Designing a minibinder against Proteophosphoglycan 5

The site on Proteophosphoglycan 5, from Actinomycetes, poses a mixed chemical problem. Aromatic rings lie among acidic side chains and glycine-containing loops, so a binder must cover oily surface while accommodating charges and exposed backbone. All structures and outcomes here are computed, and none has been tested by experiment.

Target sequence: MALVEVELPDPRRMRGRWAAFAAVCAARGWGDNCHADGPVWHYDDGGGNWADLHLIGDRAVLLGHDHEYSETYYATSAQYFEEPETDLLAGAPQWWAGPVRTTLATGAWVGFVYGFEDGGWLRAPYDLDDGFDSVNLPAADDLRCRELIVEFTRDAPDGVADPAAVAALVAADADVTEEQVAAVVGRSWDVAAGTAAARRFRA

Starting binder, a 77-residue helical protein: LSKQTLKYIAFVLYSAAPLSDEKMAETLDKIKKELKENPSGSISKEAFDEALSLAKKYKGKNKQVDSLLNILEEAAQ

Backbone model:
């Protein structure tokens, strides 16, 4: 019945990391993997593991799924596989439901739902692995984000694994310049697309 | 591929296809049956190849199917 605390950064502290990785993805031509569409920030690792952050004023809902490690079955997935349902909205405020309903309408399997309000993250009570840790959201961890950016730029012909350039891109907090993007991805990738993609997180 | 990943693949294909796609329905029933009956959580090559073919059929029509196609194609090698 009681909601469970989840240890995650404030969404405002996630923006720089999310936007920086989105710039790398878009510059490489993989903008569909990581982007902002108005108040919705999207991450997909390219292998079917994903998380979406829905901004609702000062509140947020984070939801997603890991195809291997989410043990929860909710709504249509519980019905389809005839598994015991984990009510991911048990005890949750009504405003969590909108993002969940919108996401389920796309046919997605939702493994976790976290709500942010008043400086903290909460989830429904359950003992199952909901898969969030395995999604390994780069926006949630500075080291993970920087390592992933370095990994994604390894194949760029004139990109560099320069920690200072990566740190500067993240620190720009979505207000990036083409110079900052180019310093990470090089000029042979689509720097303008990367810059535009990151700036969409400034809504 | 793990049992959980195969369930996810089946669910995404189920969600992407119209109910009138009888071949999809047959393939997904086969996968569900094999996953339930197989202690290791694997499926037959026939069921896997059918799932891959159906994922290709719906390529470009559902973003989650597009994401899963890489998993299926990698496993087919």
């Amino acid at each position: 019945m009681a909601l469970v605390e989840v240890e995650l950064p404030d969404p405002r502290r996630m923006r720089g990391r999310w936007a920086a990785f989105a710039a790398v993805c878009a510059a490489r031509g993989w903008g569909d993997n990581c982007h902002a569409d108005g108040p919705v920030w999207h991450y997909d690792d390219g292998g079917g593991n994903w998380a979406d952050l829905h901004l609702i004023g000062d509140r947020a809902v984070l939801l997603g799924h890991d195809h291997e490690y989410s043990e929860t079955y909710y709504a249509t997935s519980a019905q389809y596989f005839e598994e015991p349902e984990t009510d991911l909205l048990a005890g949750a405020p009504q405003w969590w439901a909108g993002p969940v309903r919108t996401t389920l309408a796309t046919g997605a399997w939702v493994g976790f739902v976290y709500g942010f309000e008043d400086g903290g993250w909460l989830r429904a009570p359950y003992d199952l692995d909901d898969g969030f840790d395995s999604v390994n959201l780069p926006a949630a961890d500075d080291l993970r984000c920087r390592e992933l950016i370095v990994e994604f730029t390894r194949d760029a012909p004139d990109g560099v694994a320069d920690p200072a350039a990566v740190a500067a891109l993240v620190a720009a907090d979505a207000d990036v310049t083409e110079e900052q993007v180019a310093a990470v991805v090089g000029r042979s990738w689509d720097v303008a697309a990367g810059t535009a993609a990151a700036r969409r997180f400034r809504a | 591929l793990s049992k959980q990943t195969l369930k996810y693949i089946a669910f995404v294909l189920y969600s992407a296809a119209p109910l009138s796609d009888e071949k999809m329905a047959e393939t997904l029933d086969k996968i569900k049956k094999e996953l339930k009956e197989n202690p290791s959580g694997s499926i037959s090559k026939e069921a896997f190849d059918e799932a891959l073919s159906l994922a290709k059929k719906y390529k470009g029509k559902n973003k989650q199917v597009d994401s899963l196609l890489n998993i299926l194609e990698e496993a087919a090698q």

Each candidate alters the binder and is compared with the incumbent, the best design so far.

1. Problem: Binder Phe11, in helix 1, nestles among target Thr76, Ser77, Tyr80, Phe81 and Trp109. What follows from changing phenylalanine 11 to leucine? Solution: Predicted binding is much weaker, and the binder cannot be placed reliably. Leucine probably lacks the broad, flat face that suits this aromatic cluster.

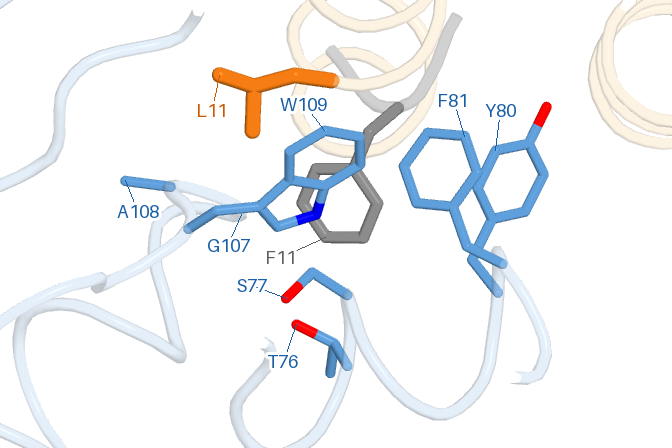
Phenylalanine 11 to leucine near target Tyr80, Phe81 and Trp109, with the old side chain gray, the new one orange and target residues blue. In every panel, a dashed line is a polar contact in that particular model; only those that persist from model to model count as bonds in the text.

2. Problem: Binder Gln4, in helix 1, touches target Glu68 and hydrogen-bonds to Tyr73 and the Ser70 backbone. How does glutamine 4 to glutamate fare? Solution: The calculation disfavors it. The Ser70 bond disappears, although binder Lys36 gains a salt bridge to target Glu82. Glutamate likely suffers from losing the amide's hydrogen-bond donor and bringing negative charge beside Glu68.

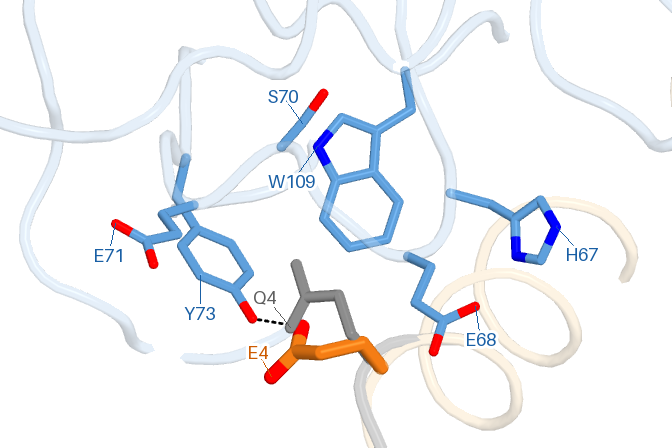
Glutamine 4 to glutamate near target Glu68, Ser70 and Tyr73.

3. Problem: What does phenylalanine 11 to isoleucine do where the ring meets target Tyr80, Phe81 and Trp109? Solution: It is predicted to weaken binding greatly, leaving no trustworthy arrangement of the complex. Hydrophobicity alone seems insufficient here.

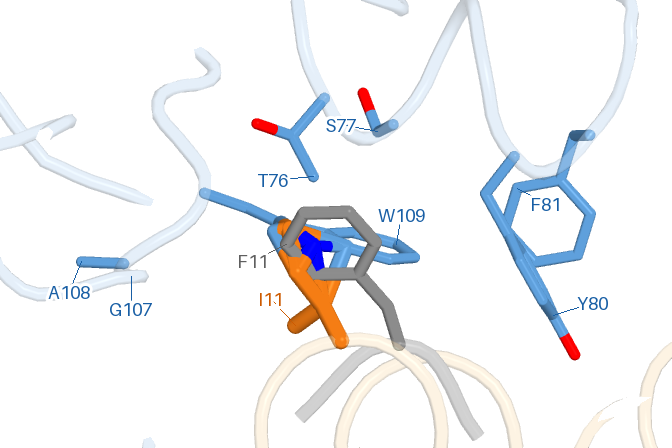
Phenylalanine 11 to isoleucine near target Tyr80, Phe81 and Trp109.

4. Problem: Binder Glu74, in helix 4, makes no lasting target contact. What comes of glutamate 74 to lysine? Solution: Predicted binding is stronger, and this candidate becomes the incumbent. Lysine also stays clear of the target, so contacts offer no explanation. The charge reversal may suit an acidic target at a distance.

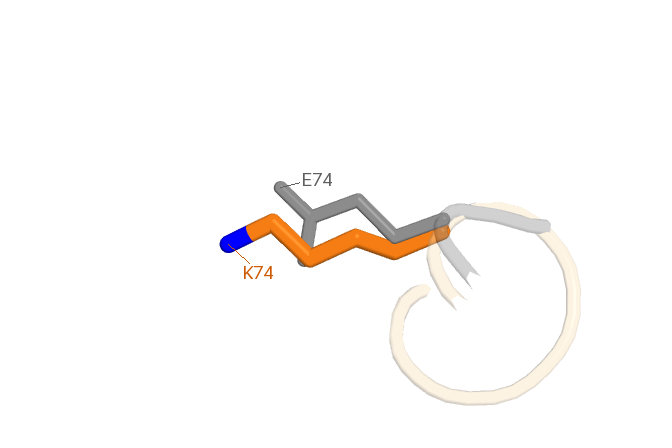
Glutamate 74 to lysine, with no target residue close enough to draw.

5. Problem: Binder Lys7, in helix 1, lies against target Phe81 and Trp109, hydrogen-bonds to Tyr73 and forms a salt bridge with Glu83. How does lysine 7 to tyrosine compare? Solution: The change is predicted to weaken binding. Tyrosine touches the same residues and hydrogen-bonds to Glu83, and contacts appear elsewhere, but these apparently cannot replace the salt bridge and the Tyr73 bond.

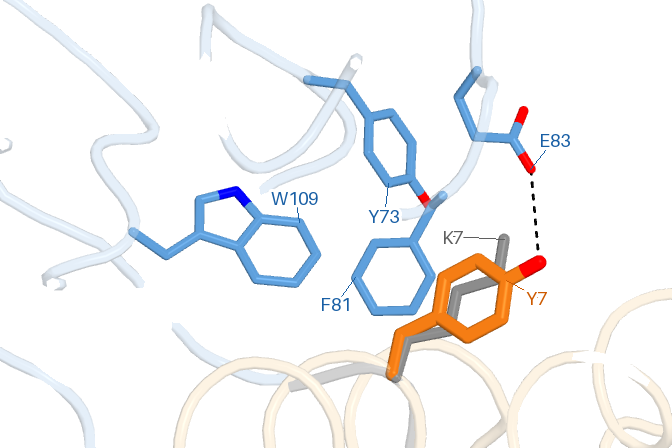
Lysine 7 to tyrosine near target Tyr73, Phe81, Glu83 and Trp109.

6. Problem: Binder Phe11 sits in the aromatic cluster, while Lys63, in helix 4, grazes target Asp32 and His35. What happens with phenylalanine 11 to methionine plus lysine 63 to arginine? Solution: The pair is strongly disfavored by the calculation, which finds no dependable placement. Losing the ring is the likely cause, given the earlier changes there, though arginine's effect is not isolated.

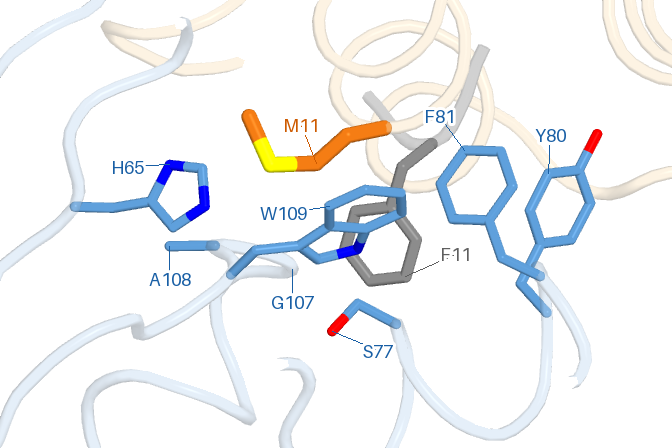
Phenylalanine 11 to methionine near target Tyr80, Phe81 and Trp109.

7. Problem: Binder Ser15, in helix 1, touches target Gly107 and hydrogen-bonds to its backbone. What is the effect of serine 15 to alanine? Solution: Predicted binding is essentially unchanged, and the incumbent stays. Alanine keeps the contact without the hydrogen bond, suggesting that the hydroxyl contributes little.

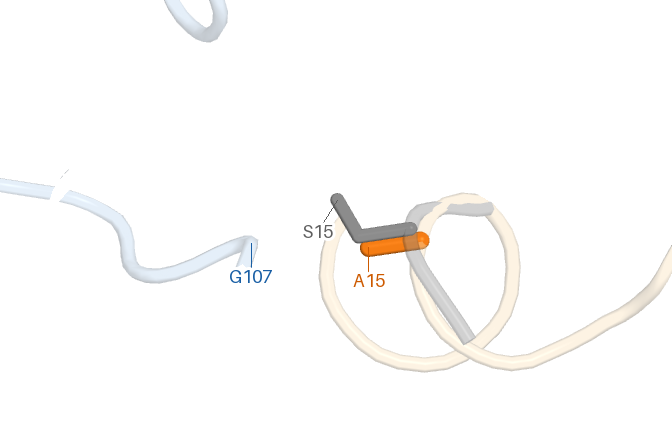
Serine 15 to alanine beside target Gly107.

8. Problem: Binder Ser15 meets target Gly107, while Leu19, in a loop, has no regular target partner. How do serine 15 to methionine and leucine 19 to aspartate fare together? Solution: The calculation favors them, and both join the incumbent. Met15 rests on Gly107 without a hydrogen bond, and Asp19 stays off the target. Methionine may cover the glycine better, or aspartate may suit an exposed loop, but neither can be credited alone.

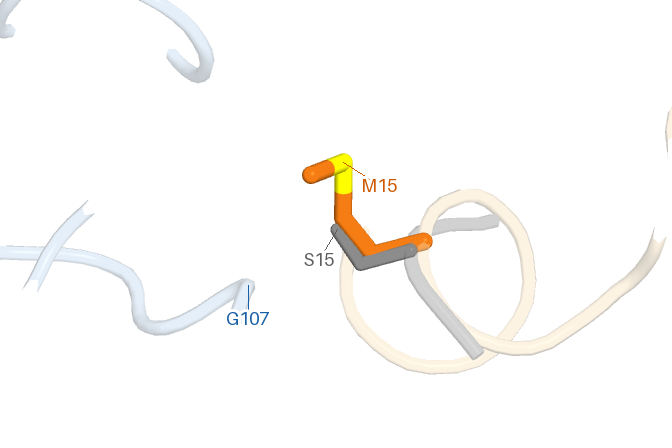
Serine 15 to methionine beside target Gly107.

9. Problem: Binder Glu50, in helix 3, lies outside the interface. What does glutamate 50 to leucine bring? Solution: Much weaker binding is predicted. Leucine makes no steady target contact, and binder Lys63 newly touches target His42. The contacts do not explain the loss.

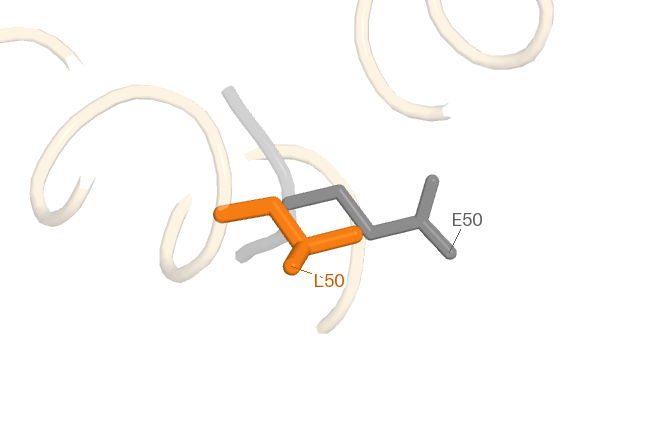
Glutamate 50 to leucine, with no target residue close enough to draw.

10. Problem: Binder Gln64, in helix 4, brushes target Thr106 and Ala108. How does glutamine 64 to isoleucine turn out? Solution: It is heavily disfavored by the calculation. Isoleucine settles against Ala108, while binder Ser2 loses touch with target Glu68. A branched, oily side chain at this edge may shift how the binder sits.

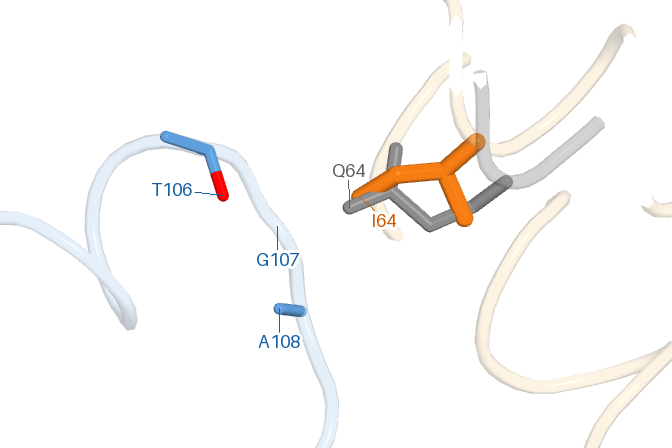
Glutamine 64 to isoleucine near target Thr106 and Ala108.

11. Problem: Binder Met15 rests on target Gly107, and Leu28, in helix 2, skims Tyr80. What results from methionine 15 to histidine with leucine 28 to phenylalanine? Solution: Predicted binding is far weaker. His15 still meets Gly107, and Phe28 presses against Tyr80. Either rigid ring could crowd the interface, but their effects are not separated.

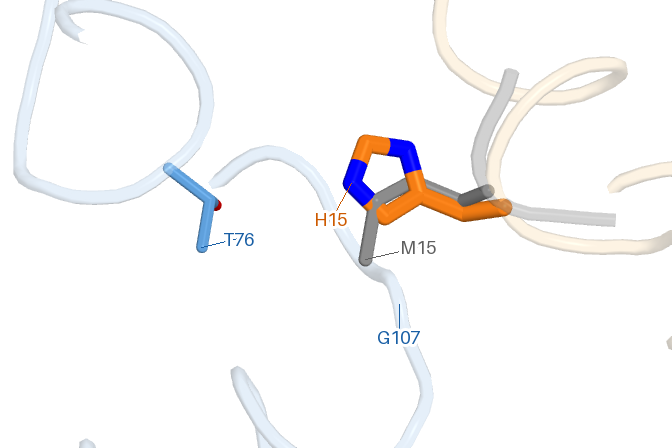
Methionine 15 to histidine near target Thr76 and Gly107.

12. Problem: Binder Tyr8, in helix 1, lies against target His65, His67 and Trp109. What about tyrosine 8 to glutamate? Solution: This is predicted to weaken binding substantially. Glutamate retains those neighbors and adds hydrogen bonds to His65 and the His67 backbone. These probably cannot repay the loss of ring contact and the cost of partly burying a charge.

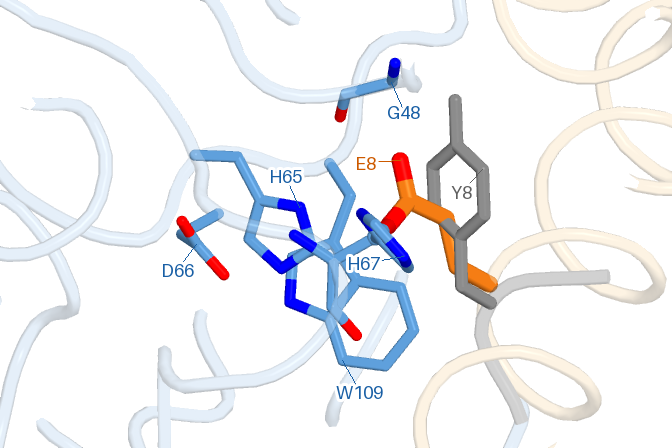
Tyrosine 8 to glutamate near target His65, His67 and Trp109.

13. Problem: In binder helix 2, Lys32 leans on target Tyr80 and hydrogen-bonds to its backbone, while Lys36 just reaches Glu82. How do lysine 32 to leucine and lysine 36 to asparagine compare? Solution: Predicted binding is about level, so neither is kept. Leu32 preserves the Tyr80 contact without the bond, and Asn36 has no steady partner. Neither charge appears essential in this design.

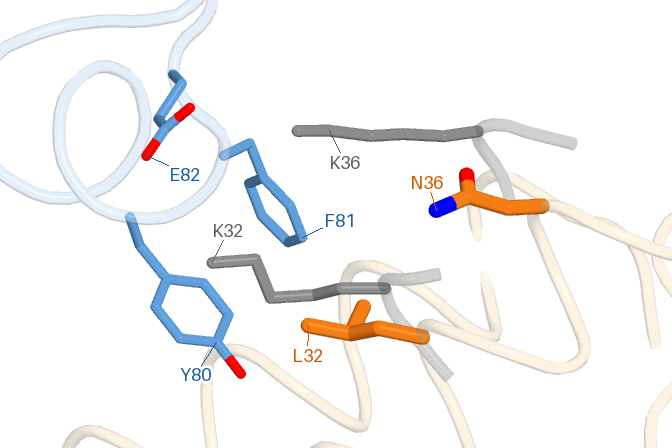
Lysine 32 to leucine and lysine 36 to asparagine near target Tyr80 and Glu82.

14. Problem: Binder Lys7 links target Tyr73, Glu83, Phe81 and Trp109, while Ile71, in helix 4, contacts Gly47 and His67. What follows from lysine 7 to phenylalanine and isoleucine 71 to leucine? Solution: The calculation strongly disfavors the combination. Phe7 keeps only Phe81 and Trp109, and Leu71 hardly reaches its neighbors, though binder Lys36 now pairs with Glu83. Both the lost polar links and the looser fit may contribute.

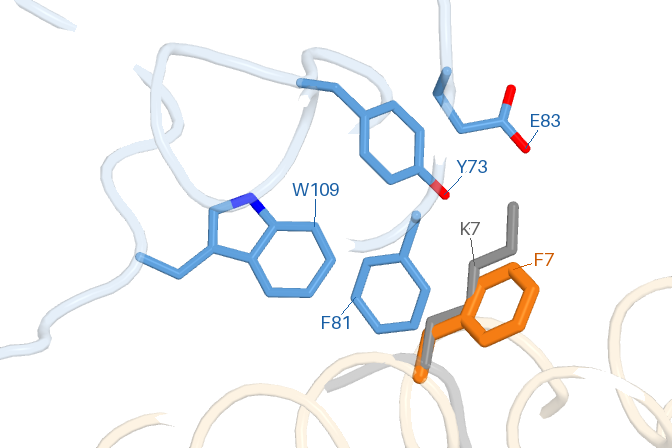
Lysine 7 to phenylalanine near target Tyr73, Phe81, Glu83 and Trp109.

15. Problem: Binder Gln4 meets target Glu68, Ser70 and Tyr73, whereas Glu34, in helix 2, has no consistent partner. What do glutamine 4 to arginine and glutamate 34 to glutamine do? Solution: Predicted binding hardly moves, and the incumbent stands. Arg4 keeps the hydrogen bonds and also touches Glu71, while Gln34 remains uninvolved. This fits a preference for a hydrogen-bond donor at position 4.

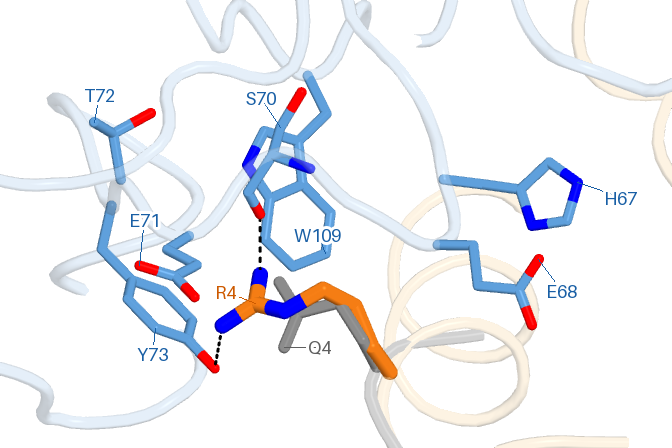
Glutamine 4 to arginine near target Glu68, Ser70, Glu71 and Tyr73.

16. Problem: Binder Leu28 lightly contacts target Tyr80, and Ser40, in a loop, is off the interface. How do leucine 28 to alanine and serine 40 to aspartate fare? Solution: They are predicted to strengthen binding greatly, and both enter the incumbent. Binder Asp29 and the Ala28 backbone now hydrogen-bond to Tyr80, Lys32 reaches target Phe81, and Phe11 gains target Ala108. A smaller residue may let helix 2 approach more closely, although Asp40, still without target contact, could also contribute.

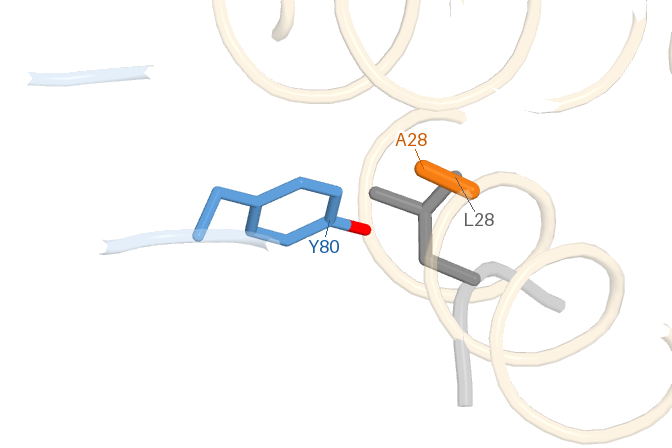
Leucine 28 to alanine beside target Tyr80.

17. Problem: Binder Tyr14, in helix 1, lies on target Tyr80, and Ile71 touches His67. What comes of tyrosine 14 to proline with isoleucine 71 to glutamine? Solution: Predicted binding is much weaker. Pro14 loses Tyr80, as does binder Asp29, while Gln71 trades His67 for a hydrogen bond to the target's Gly47 backbone. Proline may distort the helix, but either change could be responsible.

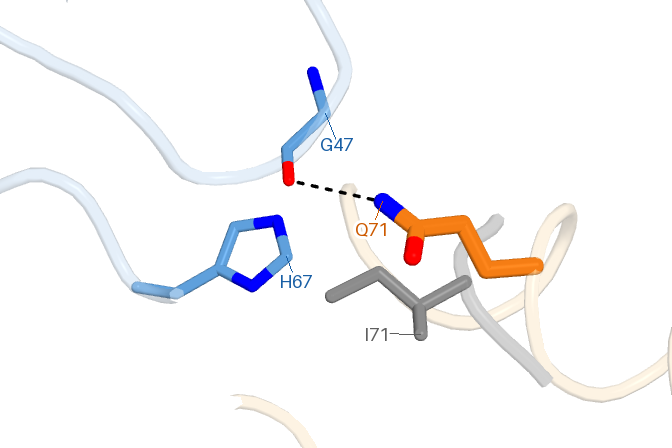
Isoleucine 71 to glutamine near target Gly47 and His67.

The best design overall is candidate 16, with far stronger predicted binding than the start and a confidently modelled interface. It carries serine 15 to methionine, leucine 19 to aspartate, leucine 28 to alanine, serine 40 to aspartate and glutamate 74 to lysine.

Final sequence: LSKQTLKYIAFVLYMAAPDSDEKMAETADKIKKELKENPDGSISKEAFDEALSLAKKYKGKNKQVDSLLNILEKAAQ

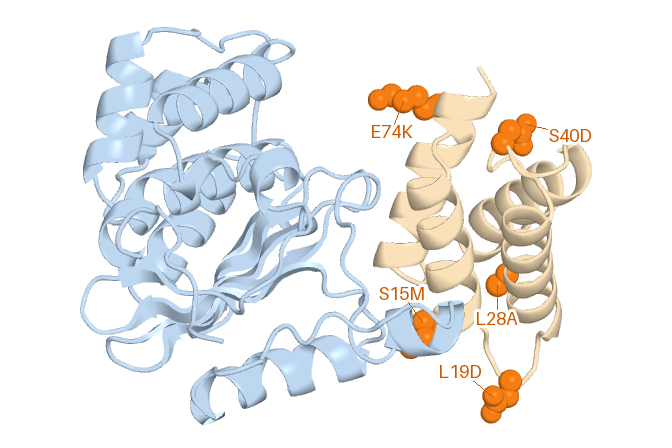
The final complex, with the target pale blue, the binder pale orange and side chains that differ from the start as orange spheres.

The predictions favor a binder whose helix 1 carries the interface. It presents phenylalanine at 11 to target Tyr80, Phe81 and Trp109, tyrosine at 8 to His65 and His67, lysine at 7 to Glu83 and Tyr73, and a hydrogen-bond donor at 4 to Ser70. Paired changes give more tentative support to alanine at 28, methionine at 15, and retaining binder Tyr14 and Ile71. Away from the interface, the calculation prefers lysine at 74 and glutamate at 50. It argues against aliphatic replacements at 11, acids at 4 or 8, rings at 7 and isoleucine at 64, even when they add contacts.